# Reading the binding surface of a DUF501 protein

The surface this minibinder covered on a DUF501 domain-containing protein from Actinomycetota was a patchwork of short helical stretches, loops and a little strand. Exposed aromatic rings and prolines lay among arginines and glutamates.

Target sequence: MNIDFTDIKLITEQIGRKPRGALKVLKRCEWGYPQVILNLPVLEDGTPFPTIFWLTCPLLVKRVFRLEEEGFVKKLQLRLKEDSVFELELKRAHEDYRQRRADLMALKDFHNKDAGVGGVSYPGGLKCLHAHYAHYLACGLNPVGKLIDELVGKIAECNECERRIDEVSFD

Starting binder, 71 residues: NEDLEEFKKGFKFFEKKGISENYLSYFLYLLKPINKELKELIDELFDLDYDYPKDEEKKKEIIKKIKELLK

Predicted starting complex, target first:
């Protein structure tokens, strides 16, 4: 599935700049807009890019920020101390992410695969909730992302992407 | 302006927690239709986040400029 001009334009509006390294759209909302994209783990100049699954939907990004602002990371840290099953599942999610990142780097034919990227697929444990949610939406193998989806994933109505396109065309 | 208030709130949190791509891209999304100067400063922060070695002094300068515009 190739990313096309329409998707690039939509993602540009969603993230406020042209995407660098976007390979394809992995998930769309009910209105057809991108929600999660697959991104190259290394840019053309060899710069590491830590995120291979990027959450682009502005509504979901906003909702996840609300969880961070309300202290959800601290709540999850407490659960990790008390729930060894949750801890093991999170460890497996990080291992899955690292493997998927390594597979993408092999496809890119990157000669120095370990140049500064050790632990990049482990974004400070719990502090990067958007990355956990994007991983869950793309692959289903993230217990933090699953909890986030239960809290914020149902979208009854949305005009965020439509609104931004129409805003530019007036006046 | 709801988007500007959202940006102000998020920026205070962002300063506390540190730079992330999702914060920067969300700020660009919020600012694009309402404030070109702020958007350009956030774009600069985004570009600096890709640079190595990290230019911490330039980063501090840009954050200071953003804060002056928000006061």
């Amino acid at each position: 599935m190739n990313i096309d001009f329409t998707d690039i334009k939509l993602i540009t509006e969603q993230i406020g700049r042209k995407p660098r390294g976007a390979l394809k759209v992995l998930k769309r909302c009910e209105w057809g807009y991108p929600q999660v994209i697959l991104n190259l783990p290394v840019l053309e100049d060899g710069t590491p890019f830590p995120t291979i699954f990027w959450l682009t939907c502005p509504l979901l990004v906003k909702r996840v920020f609300r969880l961070e602002e309300e202290g959800f990371v601290k709540k999850l840290q407490l659960r990790l101390k008390e729930d060894s099953v949750f801890e093991l599942e999170l460890k497996r999610a990080h291992e899955d992410y690292r493997q998927r990142r390594a597979d993408l780097m092999a496809l890119k034919d990157f000669h120095n695969k370990d140049a500064g990227v050790g632990g990049v697929s482990y974004p400070g444990g719990l502090k990067c909730l958007h990355a956990h949610y994007a991983h869950y939406l793309a692959c289903g193998l993230n217990p933090v992302g699953k909890l986030i989806d239960e809290l914020v994933g149902k979208i009854a109505e949305c005009n965020e992407c439509e609104r931004r396109i129409d805003e530019v065309s007036f006046d | 302006n709801e988007d500007l208030e959202e940006f102000k709130k998020g920026f205070k949190f962002f300063e506390k927690k540190g730079i992330s791509e999702n914060y920067l891209s969300y700020f660009l999304y919020l600012l694009k239709p309402i404030n070109k100067e702020l958007k350009e400063l956030i774009d600069e922060l985004f570009d600096l986040d890709y640079d190595y070695p990290k230019d911490e002094e330039k980063k501090k300068e840009i954050i200071k400029k953003i804060k002056e515009l928000l006061k």

Nothing was tested at the bench: all structures and effects on binding were computed.

At the start, the binder's second helix laid Y26 against target V61, K62 and F65, and Y29 against target Q14, P58 and R164. The first and third helices supplied salt bridges. Each mutant was built on, and compared with, the current lead.

## Around the target's R17 and W54

With K39H and F46Y engineered into the binder, the target was predicted to find it a tighter partner. H39 kept lysine's hydrogen bond to the target's G16 backbone, Y46 stayed against target R17 but left W54, and binder K32 settled against G16. These small shifts did not clearly explain the gain. The mutant became the lead.

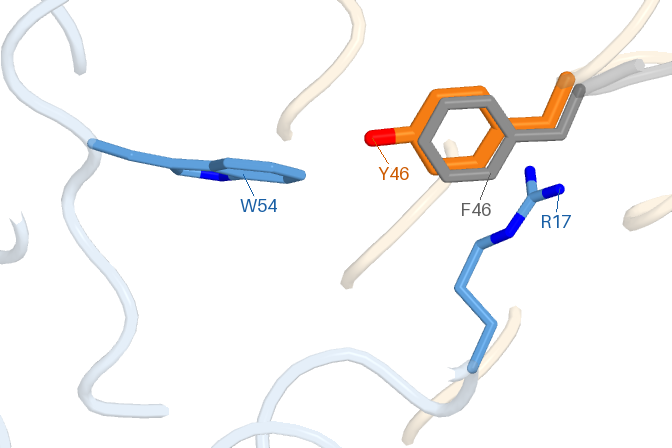
F46Y near target R17 and W54, with the old side chain gray, the new one orange and target residues blue. Dashes in these pictures mark polar contacts in a single prediction; the discussion ignores those that don't recur across predictions.

In the presence of E21I and D43K, modelled binding appeared greatly diminished. I21 traded a hydrogen bond to target T51 for packing against F49 and W54. K43 gave up the salt bridge to target R17, plausibly because both were now positive, and the binder's H39 and K32 lost hold of G16. The lead stood.

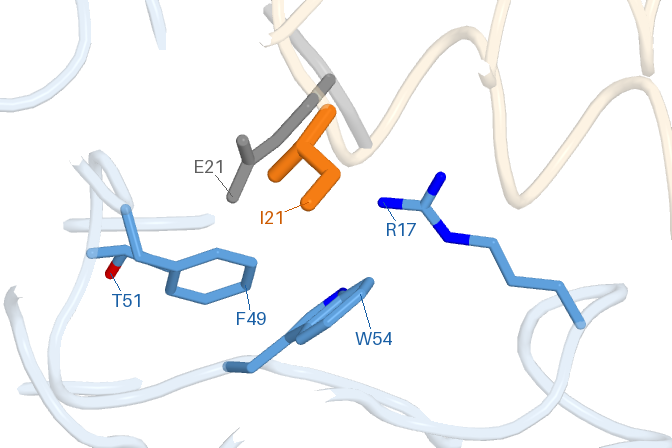
E21I beside target F49, T51 and W54.

## The central helix and its neighbours

Given Y23H, Y29H, Y46W and D51P, the binder was expected to bind better. H23 preserved tyrosine's contacts with target F65 and E68, and binder F14 now packed against F65, E68 and E69. H29 exchanged a hydrogen bond to target E160 for bonds to R164 and the E13 and Q14 backbone. W46 regained target W54, while P51 met target P48 and P50, which aspartate had not engaged. All four entered the lead, sharing the credit.

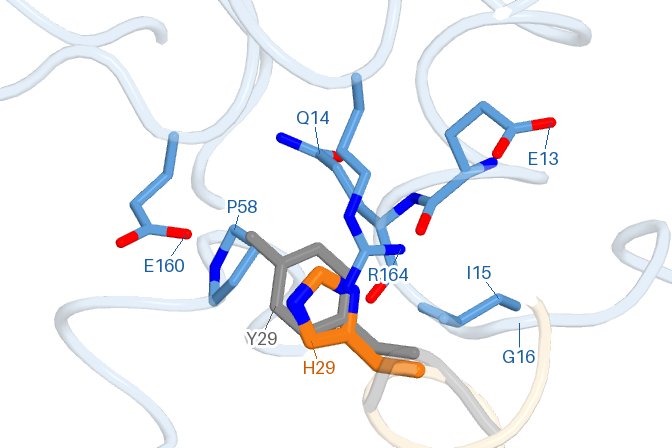
Y29H among target E13, Q14, P58, E160 and R164.

The Y26W, D43N mutant left predicted binding about the same. The larger ring added target P58 to its contacts, and N43 replaced the R17 salt bridge with a hydrogen bond. Elsewhere, binder E21 and Y50 lost their bonds to target T51, so gains and losses may have cancelled. Neither substitution was kept.

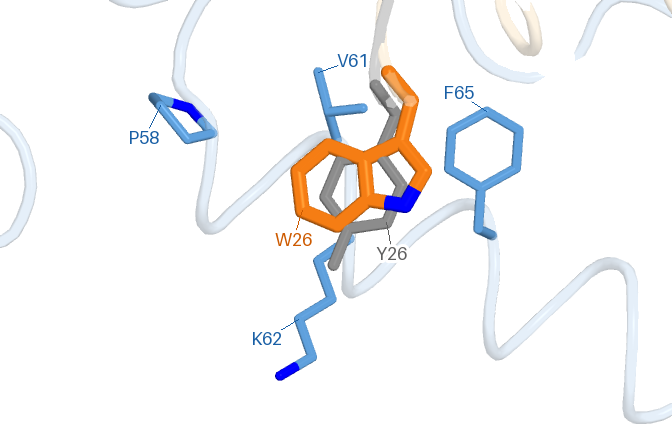
Y26W against target P58, V61, K62 and F65.

## The proline-rich loop

Once E21L and P51I were built in, the model made the binder a looser partner. L21 packed against target F49 and P50 instead of bonding to T51, a bond binder Y50 also lost. I51 made no stable contact, suggesting that proline's compact ring fitted the target's P48 and P50 better. Both were dropped.

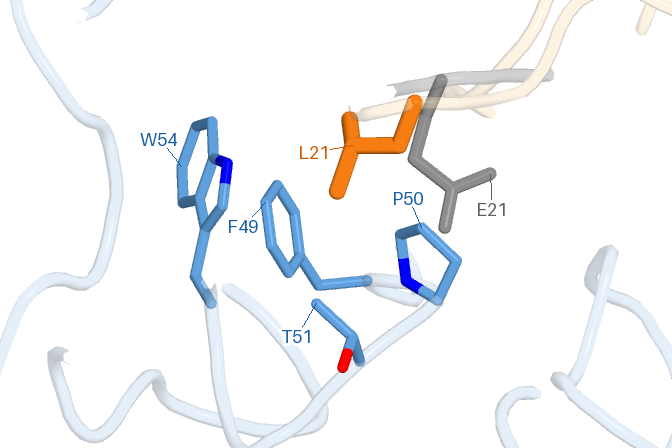
E21L near target F49, P50 and T51.

With E6N, G10K, F13R and Y52A present, predicted binding fell sharply. In the lead, E6 had paired with target R66 and F13 had rested on E69, while G10 and Y52 only grazed the target. The mutant could not be placed reliably, so the cause stayed unclear and the lead remained.

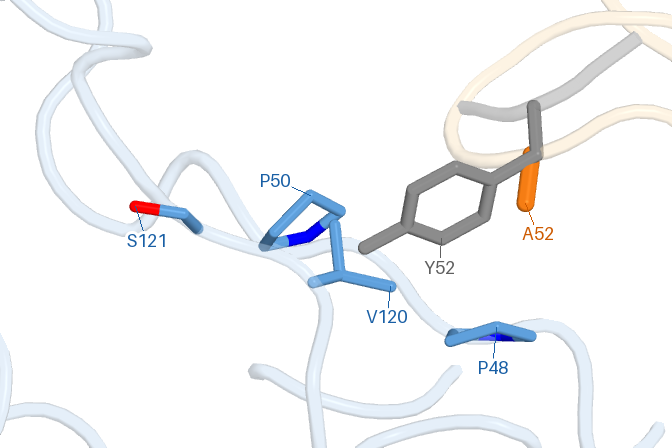
Y52A near target P48 and V120.

## Along the second helix

Given S20G, E21A, H29Y and W46F, the binder was predicted to bind better. Position 20 made no lasting contact either way, and A21 surrendered the bond to target T51, merely brushing W54. Y29 recovered its hydrogen bond to target E160, F46 matched tryptophan's packing on R17 and W54, and binder D3 gained a salt bridge to R163. This became the lead. Two substitutions were reversions, a reminder that a winning group does not vouch for each member.

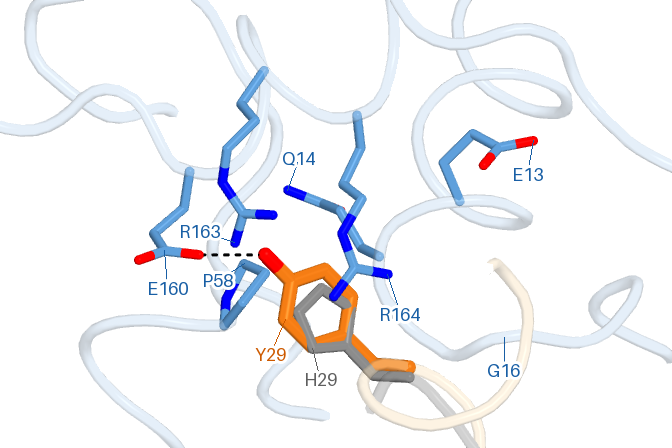
H29Y beside target Q14, P58, E160 and R164.

The E6Y, L28F mutant had far weaker predicted binding and was set aside. It removed the acid that paired with target R66 and enlarged the side chain lying on G16 and R17. Lost charge or crowding could have been responsible, but no dependable bound structure emerged.

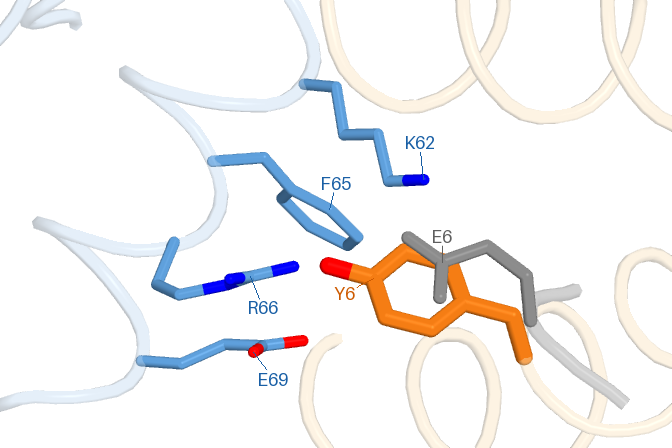
E6Y near target K62 and R66.

With D3Q, N22D, P33L and Y52F engineered in, the binder was a roughly unchanged partner in the model. Q3 lost the salt bridges to target R163 and R164, and F52 left P48. D22 gained a hydrogen bond to target H130 but sat near the like-charged E68, while L33 extended its packing from R164 to E167 and V168. The trades apparently balanced, and none was kept.

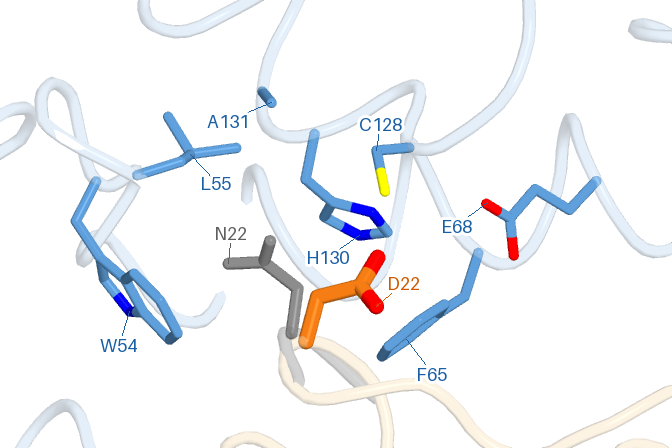
N22D near target E68 and H130.

## The F65 and E68 patch

In the presence of F13D and F14L, computed binding appeared diminished. D13 put a negative charge beside target E69, where a ring had packed, and L14 lost phenylalanine's contacts with F65, E68 and E69. Repulsion and lost packing probably both counted. The lead was retained.

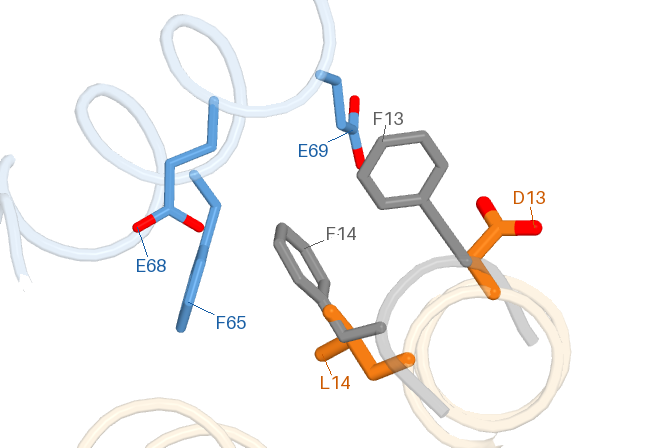
F13D and F14L opposite target F65, E68 and E69.

Given H23Y and D43K, the binder was expected to bind worse. Y23 reproduced histidine's contacts with target F65 and E68, yet binder F14 came off that patch, hinting that the smaller histidine left it room. Lysine at 43 again forfeited the salt bridge to target R17. Neither carried forward.

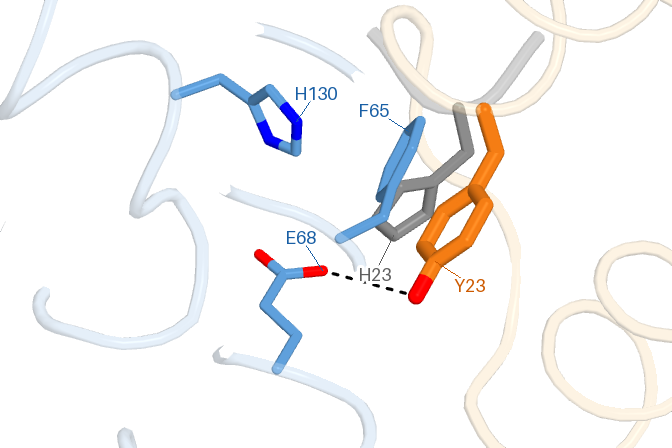
H23Y beside target F65 and E68.

## Across the aromatic contacts

The E6T, F27W, P33A, Y50I mutant showed reduced predicted binding. T6 lost the salt bridge to target R66, W27 lost a marginal touch on F65, and A33 only skimmed R164 and E167. Binder Y50 had packed against target F49, P50 and W54 and hydrogen-bonded to T51's side chain and backbone. Isoleucine, lacking ring and hydroxyl, reached only T47. The lead held.

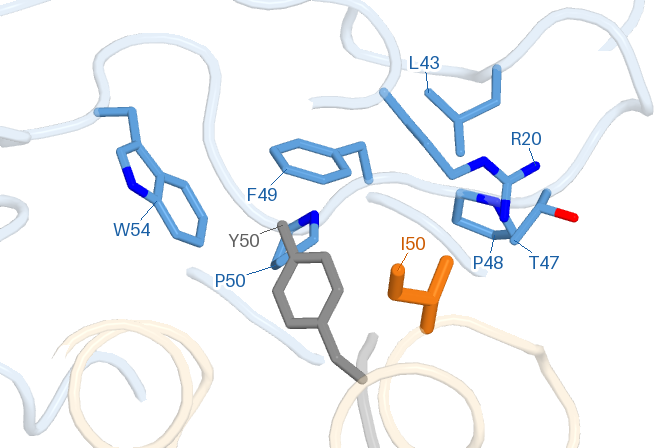
Y50I near target T47, F49, P50 and W54.

With F14Y, S25D, Y29V and Y50D built in, the target was predicted to find a much looser partner. No trustworthy complex was obtained, so blame could not be assigned. The mutant had stripped out two well-connected tyrosines, altered the ring on target F65 and put a charge near I15 and W54. It was discarded.

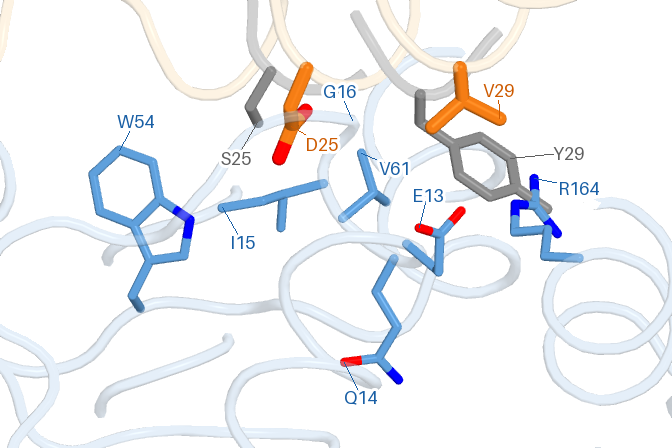
Y29V and S25D near target Q14, I15, W54 and R164.

## Beside the target's T51

In the presence of N22R and L28I, modelled binding appeared weaker. R22 reached beyond target H130 to T51 and W54, while I28 kept G16 but lost R17. Binder H39 and Y50 each lost a hydrogen bond to the target backbone, so arginine's extra reach may have come at their expense. Neither substitution was adopted.

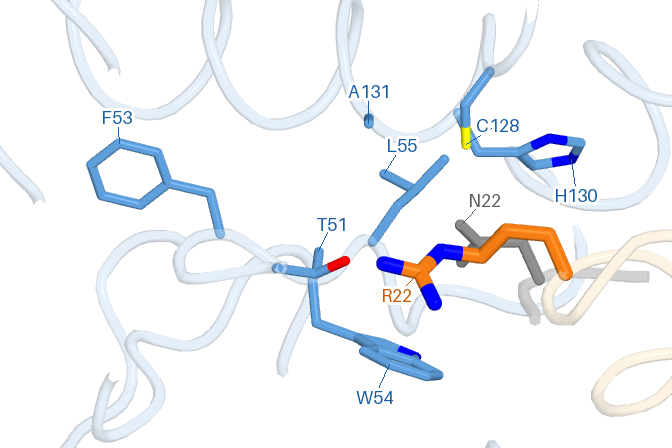
N22R among target T51, W54 and H130.

Given K9Q, F14Y, A21V and F27I, the binder was predicted to bind worse. Q9 removed a positive charge near target R66, and V21 packed against T51 and W54. However, Y14 and I27 had no stable contacts, binder F13 left target E69, and binder D3 lost both salt bridges. The lead stayed.

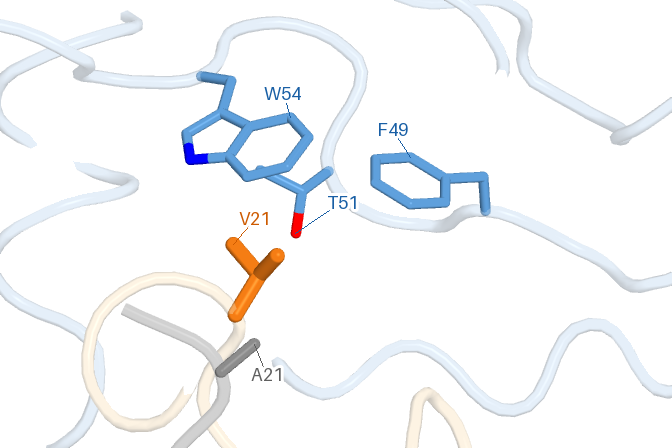
A21V beside target T51 and W54.

## What the target wants

The best design carried S20G, E21A, Y23H, K39H and D51P. It had a confidently modelled interface and was predicted to bind far better than the start.

Final binder: NEDLEEFKKGFKFFEKKGIGANHLSYFLYLLKPINKELHELIDELFDLDYPYPKDEEKKKEIIKKIKELLK

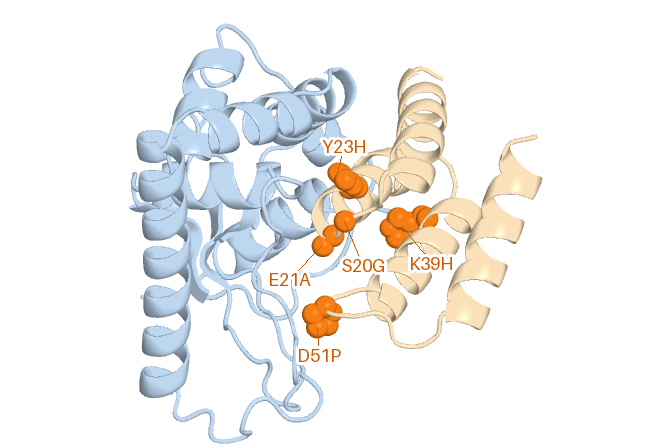
The final complex, with the target pale blue, the binder pale orange and side chains changed from the start as orange spheres.

Substitutions always came in groups, so these preferences are inferences. The predictions favor rings at the binder's main contacts: F14 and H23 on target F65 and E68, Y26 on V61, K62 and F65, and F46 on R17 and W54. Tyrosines at binder 29 and 50 both pack and hydrogen-bond, though histidine also served at 29. Binder L28 suits the target's G16 and R17, and binder P51 suits its loop prolines.

Around the edge, the predictions favor acids facing arginines: binder D3 with R163 and R164, E6 with R66, and D43 and D47 with R17. They disfavor lysine at binder 43, aspartate at 13, and replacing E6, F14 or Y50. At binder 21 they favor alanine over valine, leucine or isoleucine, each of which added packing yet belonged to a mutant with weaker predicted binding.